A phenylalanine sits amid a strip of hydrophobic side chains, flanked by charged residues, on a pentatricopeptide repeat-containing protein from Lamiales. That strip is the site for a 63-residue minibinder with two helices. Every structure and every outcome described here comes from computational prediction, with nothing measured.

The target, possibly one domain of the full protein: MPISISITRYSSFLIALKTPDCSLKRLLLFSTCSSVAAENFLTHLQKDESNVEKNLDAVSAKLDSRCITQVLERCAIDKPKLGVRFFIWAALHPTYRHTSYMYEKACKLLDVERNPRVITDVIDEYRAEGFVVSVKMFKVVLNLLRAAKDANLGLWV

The starting binder: MESEKSKKSRFLRVLFKKLLPYFEDAFEEELEKALKKGKSSLEEVFKEFESLFEELKEIFKPN

Modelled complex:
């Protein structure tokens, strides 16, 4: 059984590589495109913190949950506020919407449950930059705080 | 001696007060836009912000 399964999987992989329109080939290309997109967003996030949203608007990469996750993982290391700004910006995109899963993941990756002040610090940055906080931005903020509250109600002190 | 619940409640109130000015700014901007557009736009703005304020209260509600 295992040898037969391995041979079948290997043969399917070779067939996918030989056909230009195979589902497996598309899946591999989609995964690669998501990583390239994440690097593009990260490059633009790191240019100038006073023009974050404008720099992000200049990126011609496709938003999806995989790309967003990779950007947030990288931001969580040393720049969680940039990760929050990216997450809010992504929610305002005309063709992409965060799922409940993405809110939970962002909350966890950016450690909002232990430090919800990262959220209000971002809002302070928006106000200092003269950026108007819209209703839609507020709904994103509230959903992040709700996810953080639900995950760990005892840590918000 | 202050309980953990009381400390958490006070922190939540401080956080709420910090967010309130941003809520007010957003409301004022949308209200001004709606006044230029007419009655149905105004009704939509009030309904939207009532819902948003209820969400804000529920997030910061103790328990």
């Amino acid at each position: 059984m295992p040898i037969s399964i391995s041979i079948t999987r290997y043969s399917s992989f070779l067939i996918a590589l030989k056909t230009p329109d195979c589902s497996l080939k598309r899946l591999l290309l989609f995964s690669t495109c998501s990583s390239v997109a994440a690097e593009n967003f990260l490059t633009h996030l790191q240019k100038d913190e006073s023009n974050v949203e404008k720099n992000l608007d200049a990126v011609s990469a496709k938003l999806d949950s995989r790309c967003i996750t990779q950007v947030l993982e990288r931001c969580a290391i040393d720049k969680p506020k940039l990760g929050v700004r990216f997450f809010i910006w992504a929610a305002l995109h005309p063709t992409y919407r965060h799922t409940s899963y993405m809110y939970e993941k962002a909350c966890k990756l950016l450690d909002v449950e232990r430090n919800p002040r990262v959220i209000t610090d971002v809002i302070d940055e928006y106000r200092a930059e003269g950026f108007v906080v819209s209703v839609k931005m507020f709904k994103v903020v509230l959903n992040l705080l709700r996810a953080a509250k639900d995950a760990n109600l005892g840590l918000w002190v | 001696m202050e309980s953990e619940k009381s400390k958490k409640s006070r922190f939540l109130r401080v956080l709420f007060k910090k967010l309130l000015p941003y809520f007010e700014d957003a409301f004022e901007e949308e209200l001004e836009k709606a006044l230029k557009k007419g009655k149905s736009s105004l009704e939509e703005v009030f309904k939207e912000f009532e819902s948003l304020f209820e969400e804000l209260k529920e997030i910061f509600k103790p328990n």

Residues numbered up to 63 below are the binder's, and those above 100 are the target's, including that phenylalanine, F138. The binder's first helix runs past W156, T120 and R127 to V135, while its second lies against F138, L142 and R146. Each step alters the best design so far, the incumbent, and its substitutions carry forward only if the design improves.

Step 1 makes K8Q/K18R/A26M in the first helix. K8 rests on V157, K18 touches T120 and forms a salt bridge with D124, and A26 only grazes V133, S134 and V135. The predicted effect is positive, and all three stay. M26 now lies against those residues and F138, R18 adds a hydrogen bond to T120 and a salt bridge to D121 despite nearing R117, and Q8 meets W156. Fuller hydrophobic packing and a richer polar network may both contribute.

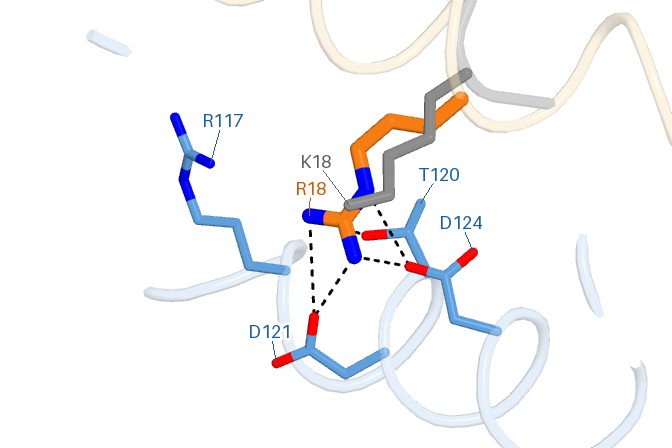
K18R, with the old side chain gray, the new one orange and the target's R117, T120, D121 and D124 blue. Here and below, any dashes link polar atoms that lie close in one sampled model; the text follows the consensus of the predictions, so the two can differ.

Step 2 tries L19S alone, replacing a leucine that contacts T120 and F138. The predicted effect is strongly negative. The binder can no longer be placed reliably on the target, probably because a small polar serine cannot cover the hydrophobic middle of the site.

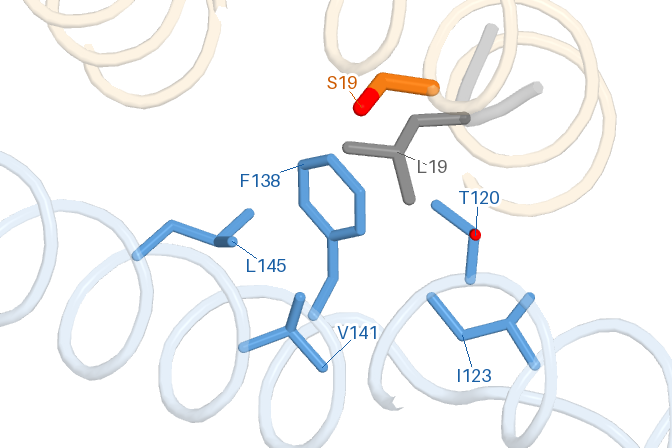
L19S with the target's T120, I123, F138, V141 and L145.

Step 3 is Y22I/F49V. Y22 lies against I123, R127 and V133 and hydrogen-bonds to D124 and the I123 backbone, while F49 touches V135. With a neutral predicted effect, the incumbent stands. I22 contacts I123, V133 and F138, and V49 loses V135, which E30 and L52 pick up. The gains and losses seem to cancel.

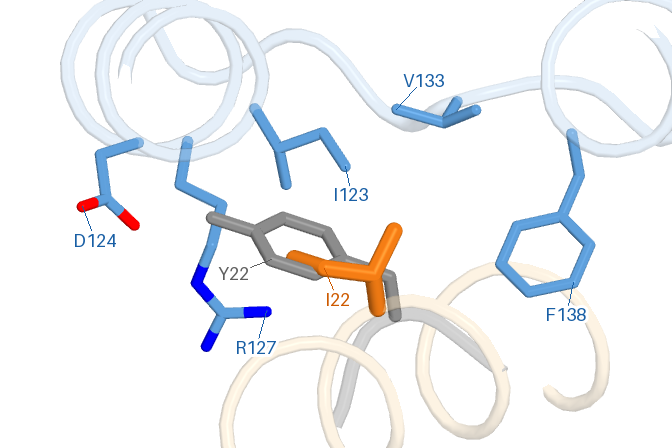
Y22I among the target's I123, D124, R127, V133 and F138.

Step 4 introduces K5R/V14E/E29R. Neither K5 nor V14 has a consistent partner, and E29 just brushes V132. Here the predicted effect is positive, giving a new incumbent. R29 settles against V132 and hydrogen-bonds to the V133 backbone, E14 lightly touches R117, and R5 stays free. Arginine's reach to the target's loop is a plausible cause, though an acid near R117 could also help.

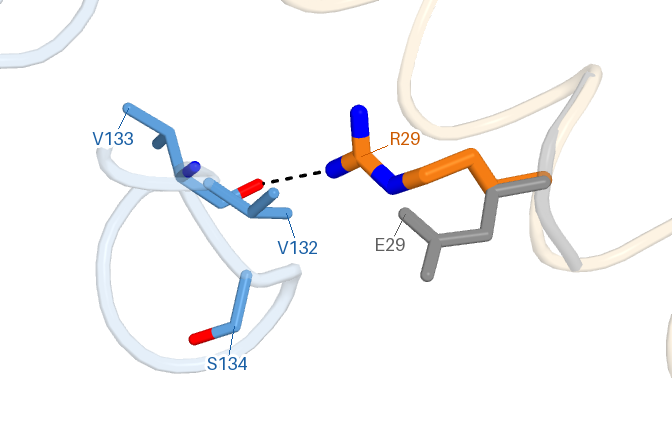
E29R beside the target's V132, V133 and S134.

Step 5 combines E4M/L15F/R18M. E4 skims V157, L15 contacts P116, T120 and W156, and R18 pairs with D124. The predicted effect is negative. M18 keeps contact with T120 but cannot form the salt bridge, F15 trades W156 for L145, and M4 finds no partner. The lost charge pair or the bulkier ring could be responsible.

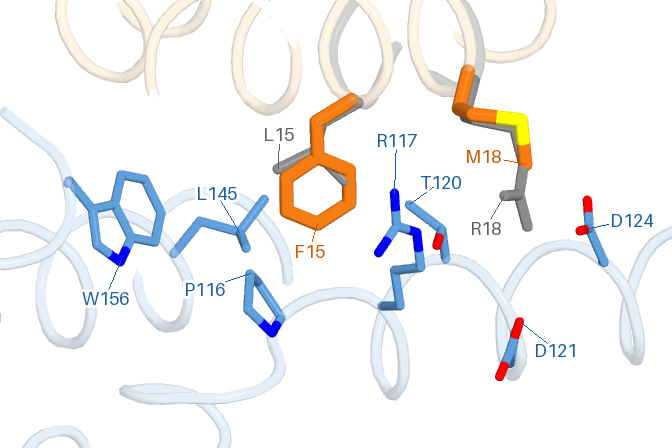
L15F/R18M with target residues including P116, T120, D124, L145 and W156.

Step 6 makes Q8R/R18K/F60L. Q8 and F60 make glancing contact with L153 and K149 respectively, and R18 engages T120 and D124. The predicted effect is neutral, so nothing carries forward. K18 retains both partners, and R8 and L60 remain peripheral. Lysine appears able to supply the positive charge in this setting.

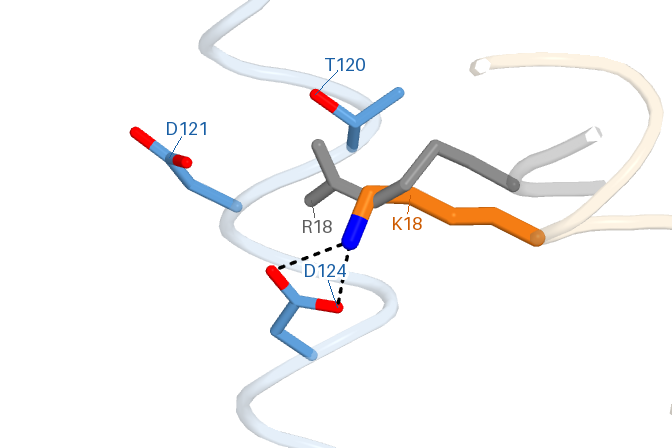
R18K facing the target's T120, D121 and D124.

Step 7 alters both helices with F11L/Y22K/L52E. F11 sits on P116 and W156, Y22 on I123 and R127, and L52 on F138, K139 and L142. A large negative predicted effect follows. No dependable binding arrangement emerges, so contacts cannot assign the blame, but burying two new charges against a largely hydrophobic surface is likely to be costly.

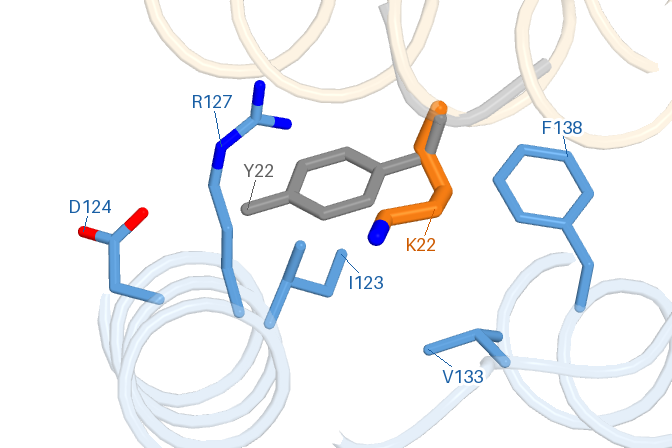
Y22K with the target's I123, D124, R127, V133 and F138.

Step 8 is a single substitution in the second helix, L56M, where the leucine scarcely reaches F138 and L142. The predicted effect is positive, and M56 joins the incumbent. It makes full contact with both residues, and farther away K7 meets V157. Methionine's longer, flexible side chain probably fills a gap that branched leucine leaves open.

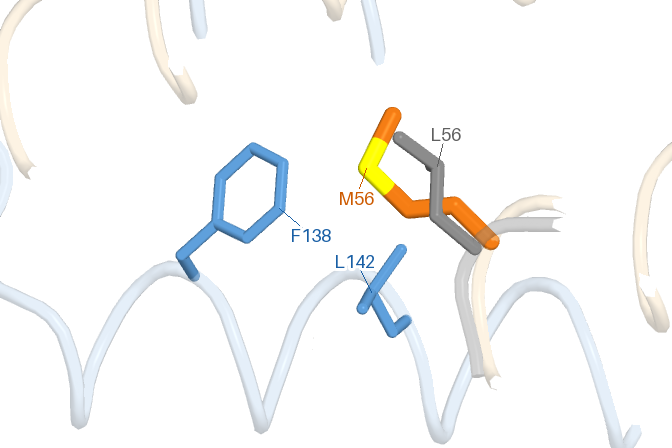
L56M next to the target's F138 and L142.

Step 9 tests L12F/M26R. L12 touches W156, and M26 nestles among V133, V135 and F138. The pair has a strongly negative predicted effect. F12 still meets W156, but F11 and L15 lose it, and R26 only skirts the loop from V132 to S134. Arginine probably suits the hydrophobic patch poorly, while the new ring may displace its neighbors.

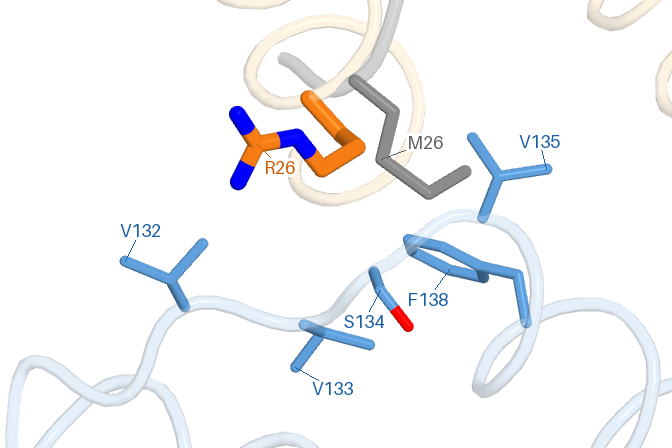
M26R with the target's V132, V133, S134, V135 and F138.

Step 10 is Y22F/R29Y. Y22 hydrogen-bonds to D124 and the I123 backbone, and R29 to the V133 backbone. The predicted effect comes out negative. F22 makes broad contact, from I123 to F138, but Y29 hardly reaches V132. Those hydrogen bonds all vanish, as does a salt bridge from E48 to K139, and their combined loss may explain the decline.

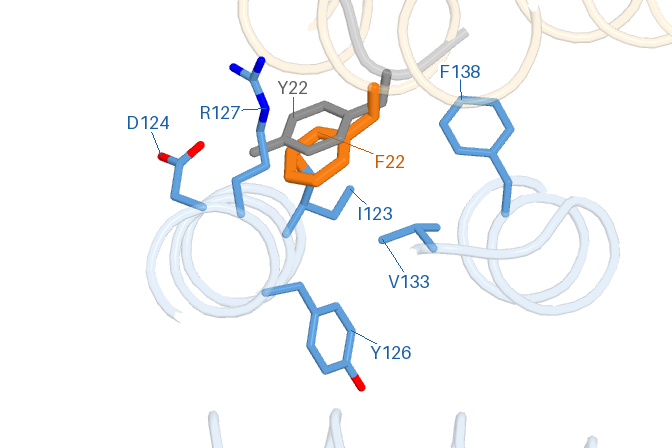
Y22F among the target's I123, D124, Y126, R127, V133 and F138.

Step 11 reshapes the second helix with L52V/E55D/I59F. L52 contacts F138, K139 and L142, E55 pairs with R146, and I59 touches L142, L145, R146 and W156. The predicted effect is negative by a wide margin. D55 preserves the salt bridge, but neither V52 nor F59 reaches L142, and W156 loses contact with positions 11, 12 and 59. Shape seems to matter here, beyond simply being hydrophobic.

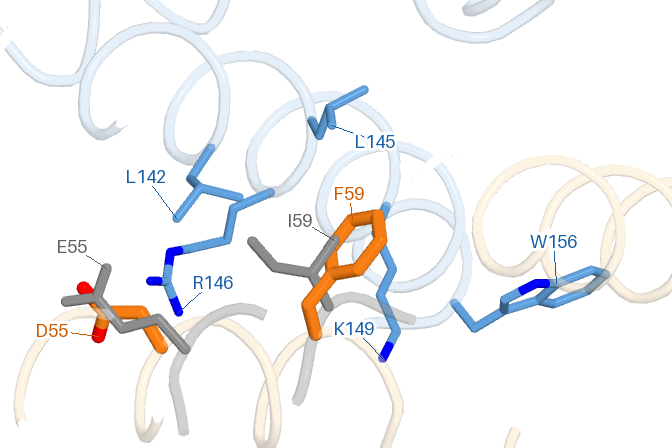
I59F/E55D with the target's L142, L145, R146, K149 and W156.

Step 12 brings R18N/M26W, replacing the arginine paired with D124 and the methionine against V133, V135 and F138. The predicted effect is sharply negative, and the binder has no reliable placement. Asparagine is short and uncharged, and tryptophan may be too large for the patch, but their contributions cannot be separated.

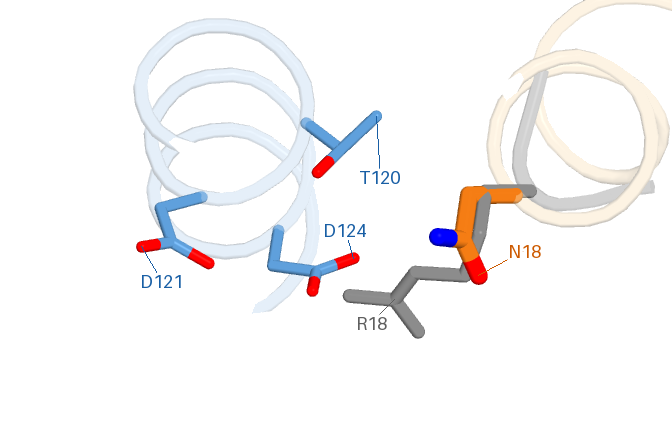
R18N opposite the target's T120, D121 and D124.

Step 13 replaces two aromatics through F11I/Y22V. F11 contacts P116, R117, W156 and V157, while Y22 touches I123, R127 and F138 and makes its hydrogen bonds. The predicted effect is positive, and both substitutions are kept. V22 holds those three contacts and adds V133, I11 only brushes P116 and R117, and Q8 gains W156. The contacts do not readily explain the improvement, though they suggest that tyrosine's hydrogen bonds are dispensable.

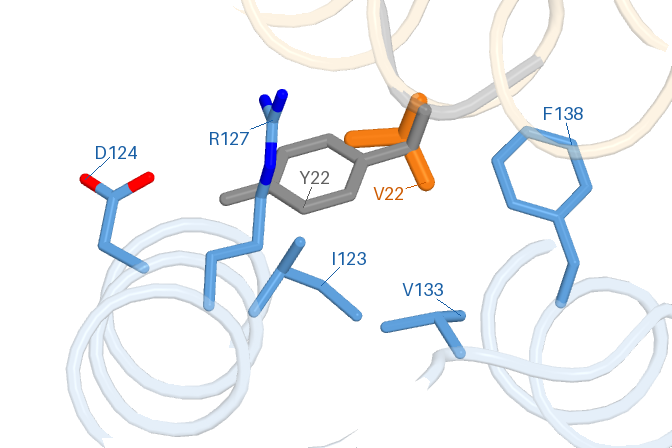
Y22V beside the target's I123, D124, R127, V133 and F138.

Step 14 makes L15R/M26L/L52V. L15 lies on P116, R117 and T120, M26 on V133, V135 and F138, and L52 on F138, K139 and L142. Together they have a strongly negative predicted effect. R15 puts a positive charge near R117, L26 exchanges V133 for S134, and V52 retains only F138. Repulsion and thinner packing are both plausible causes.

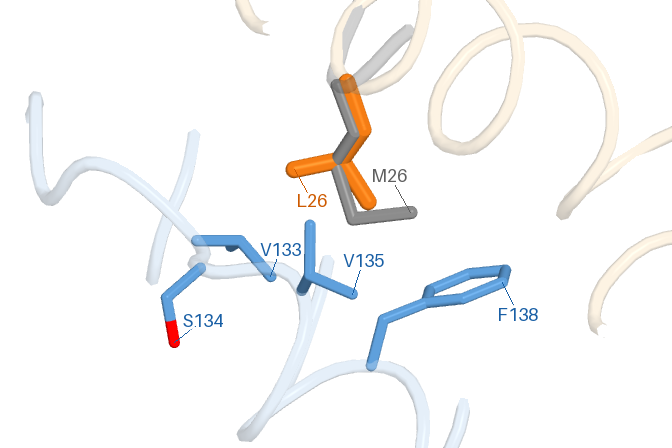
M26L with the target's V133, S134, V135 and F138.

Step 15 tries F53Y, at a second-helix position with no lasting target contact. The predicted effect is neutral, and the incumbent keeps F53. Tyrosine finds no partner either, so its added hydroxyl presumably matters little to the interface.

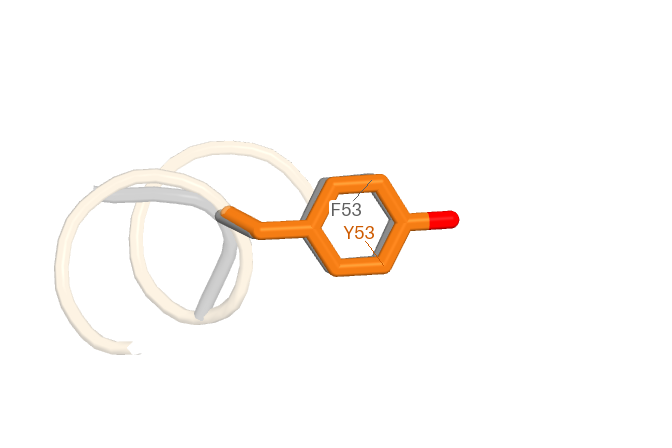
F53Y, with no target residue close enough to be drawn.

Step 16 is Q8R/R18K/F23L. Q8 touches W156, R18 bonds with T120, D121 and D124, and F23 meets F138. This time the predicted effect is negative. R8 shifts to N152, and K18 loses the D121 bridge and T120 hydrogen bond. L23 still touches F138, but V22 loses I123 and M56 loses L142. The first two substitutions were tolerated in step 6, which casts suspicion on F23L, although the incumbent has changed since then.

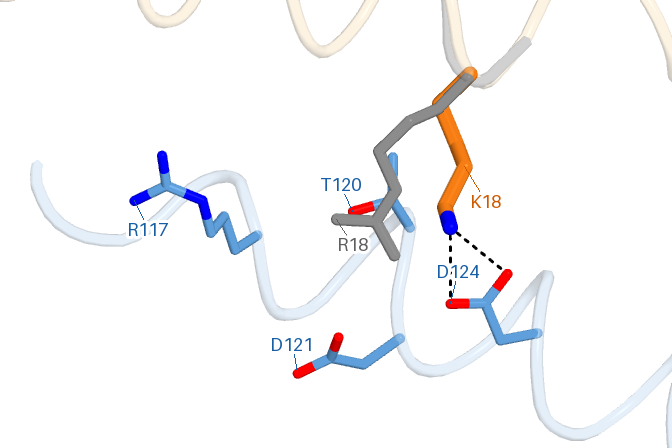
R18K near the target's R117, T120, D121 and D124.

Step 17 makes R29H, where arginine rests on V132 and hydrogen-bonds to the V133 backbone. The predicted effect is about neutral, leaving R29 in place. Histidine keeps the V132 contact without the hydrogen bond, which suggests that this bond is not essential.

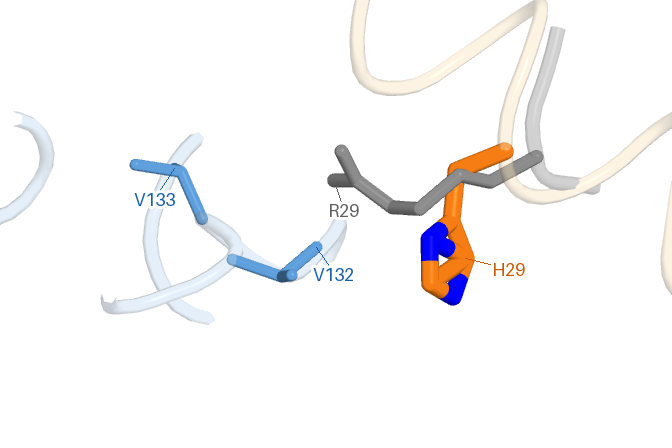
R29H alongside the target's V132 and V133.

Step 18 pairs E14K/F60P. E14 forms a salt bridge with R117, and F60 leans on L145. The predicted effect is large and negative. K14 now faces R117 with a like charge, P60 makes no stable contact, and R18 loses its bonds to T120 and D121. Charge reversal probably hurts, and proline may also distort the end of the second helix.

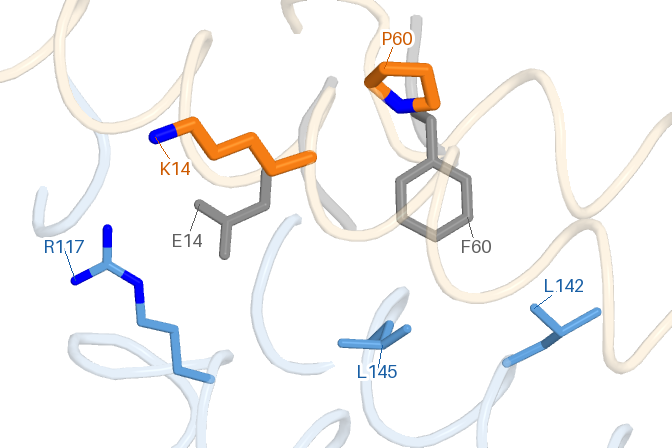
F60P/E14K with the target's R117, L142 and L145.

Step 19 introduces P21K/D25R. P21 grazes R127, and D25 forms a salt bridge with it. The predicted effect is positive, and both carry forward. K21 has no regular partner, while R25 lies against R127 despite their like charges, so the local contacts do not explain the gain. Removing a mid-helix proline may let the first helix sit better, consistent with Q8 and L12 now reaching P116, but neither substitution is tested alone.

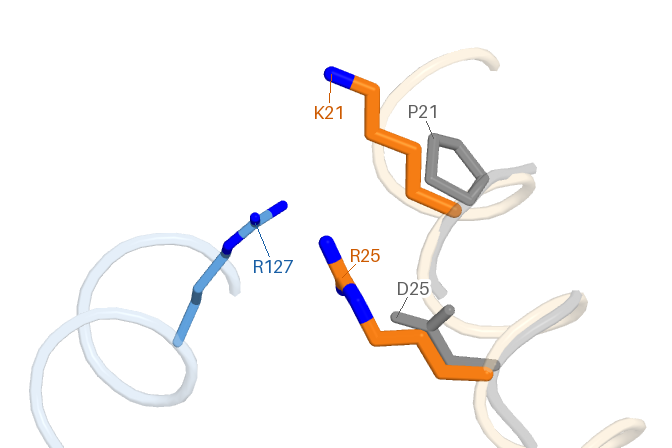
D25R/P21K near the target's R127.

The design from step 19 is the best overall, with a confidently modelled interface and a predicted result far better than the start. It carries K5R/K8Q/F11I/V14E/K18R/P21K/Y22V/D25R/A26M/E29R/L56M.

Its sequence: MESERSKQSRILRELFKRLLKVFERMFERELEKALKKGKSSLEEVFKEFESLFEEMKEIFKPN

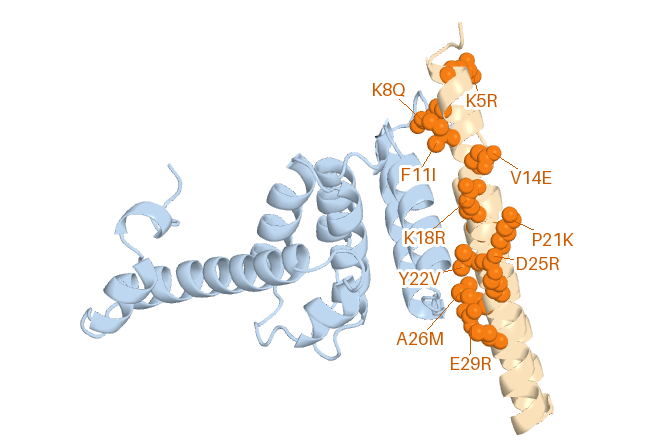
The whole final complex, with the target pale blue, the binder pale orange and side chains that differ from the start as orange spheres.

Against this target, the predictions favor well-fitted hydrophobic cover around F138 and L142: leucine at binder positions 19 and 52, phenylalanine at 23, methionine at 26 and 56, and isoleucine at 59. A compact valine suffices at 22, and leucines at 12 and 15 extend the cover toward P116, T120 and W156. Along the edge, they favor a positive side chain at 18 for D124, preferably arginine, acids at 14 and 55 near R117 and R146, and arginine or histidine at 29 against V132.

They disfavor serine at 19 and, on the less direct evidence of combined substitutions, charges at 15, 26 or 52, a shortened side chain at 52, bulky rings at 26 or 59, a neutral residue at 18, a positive one at 14, and proline within the helices.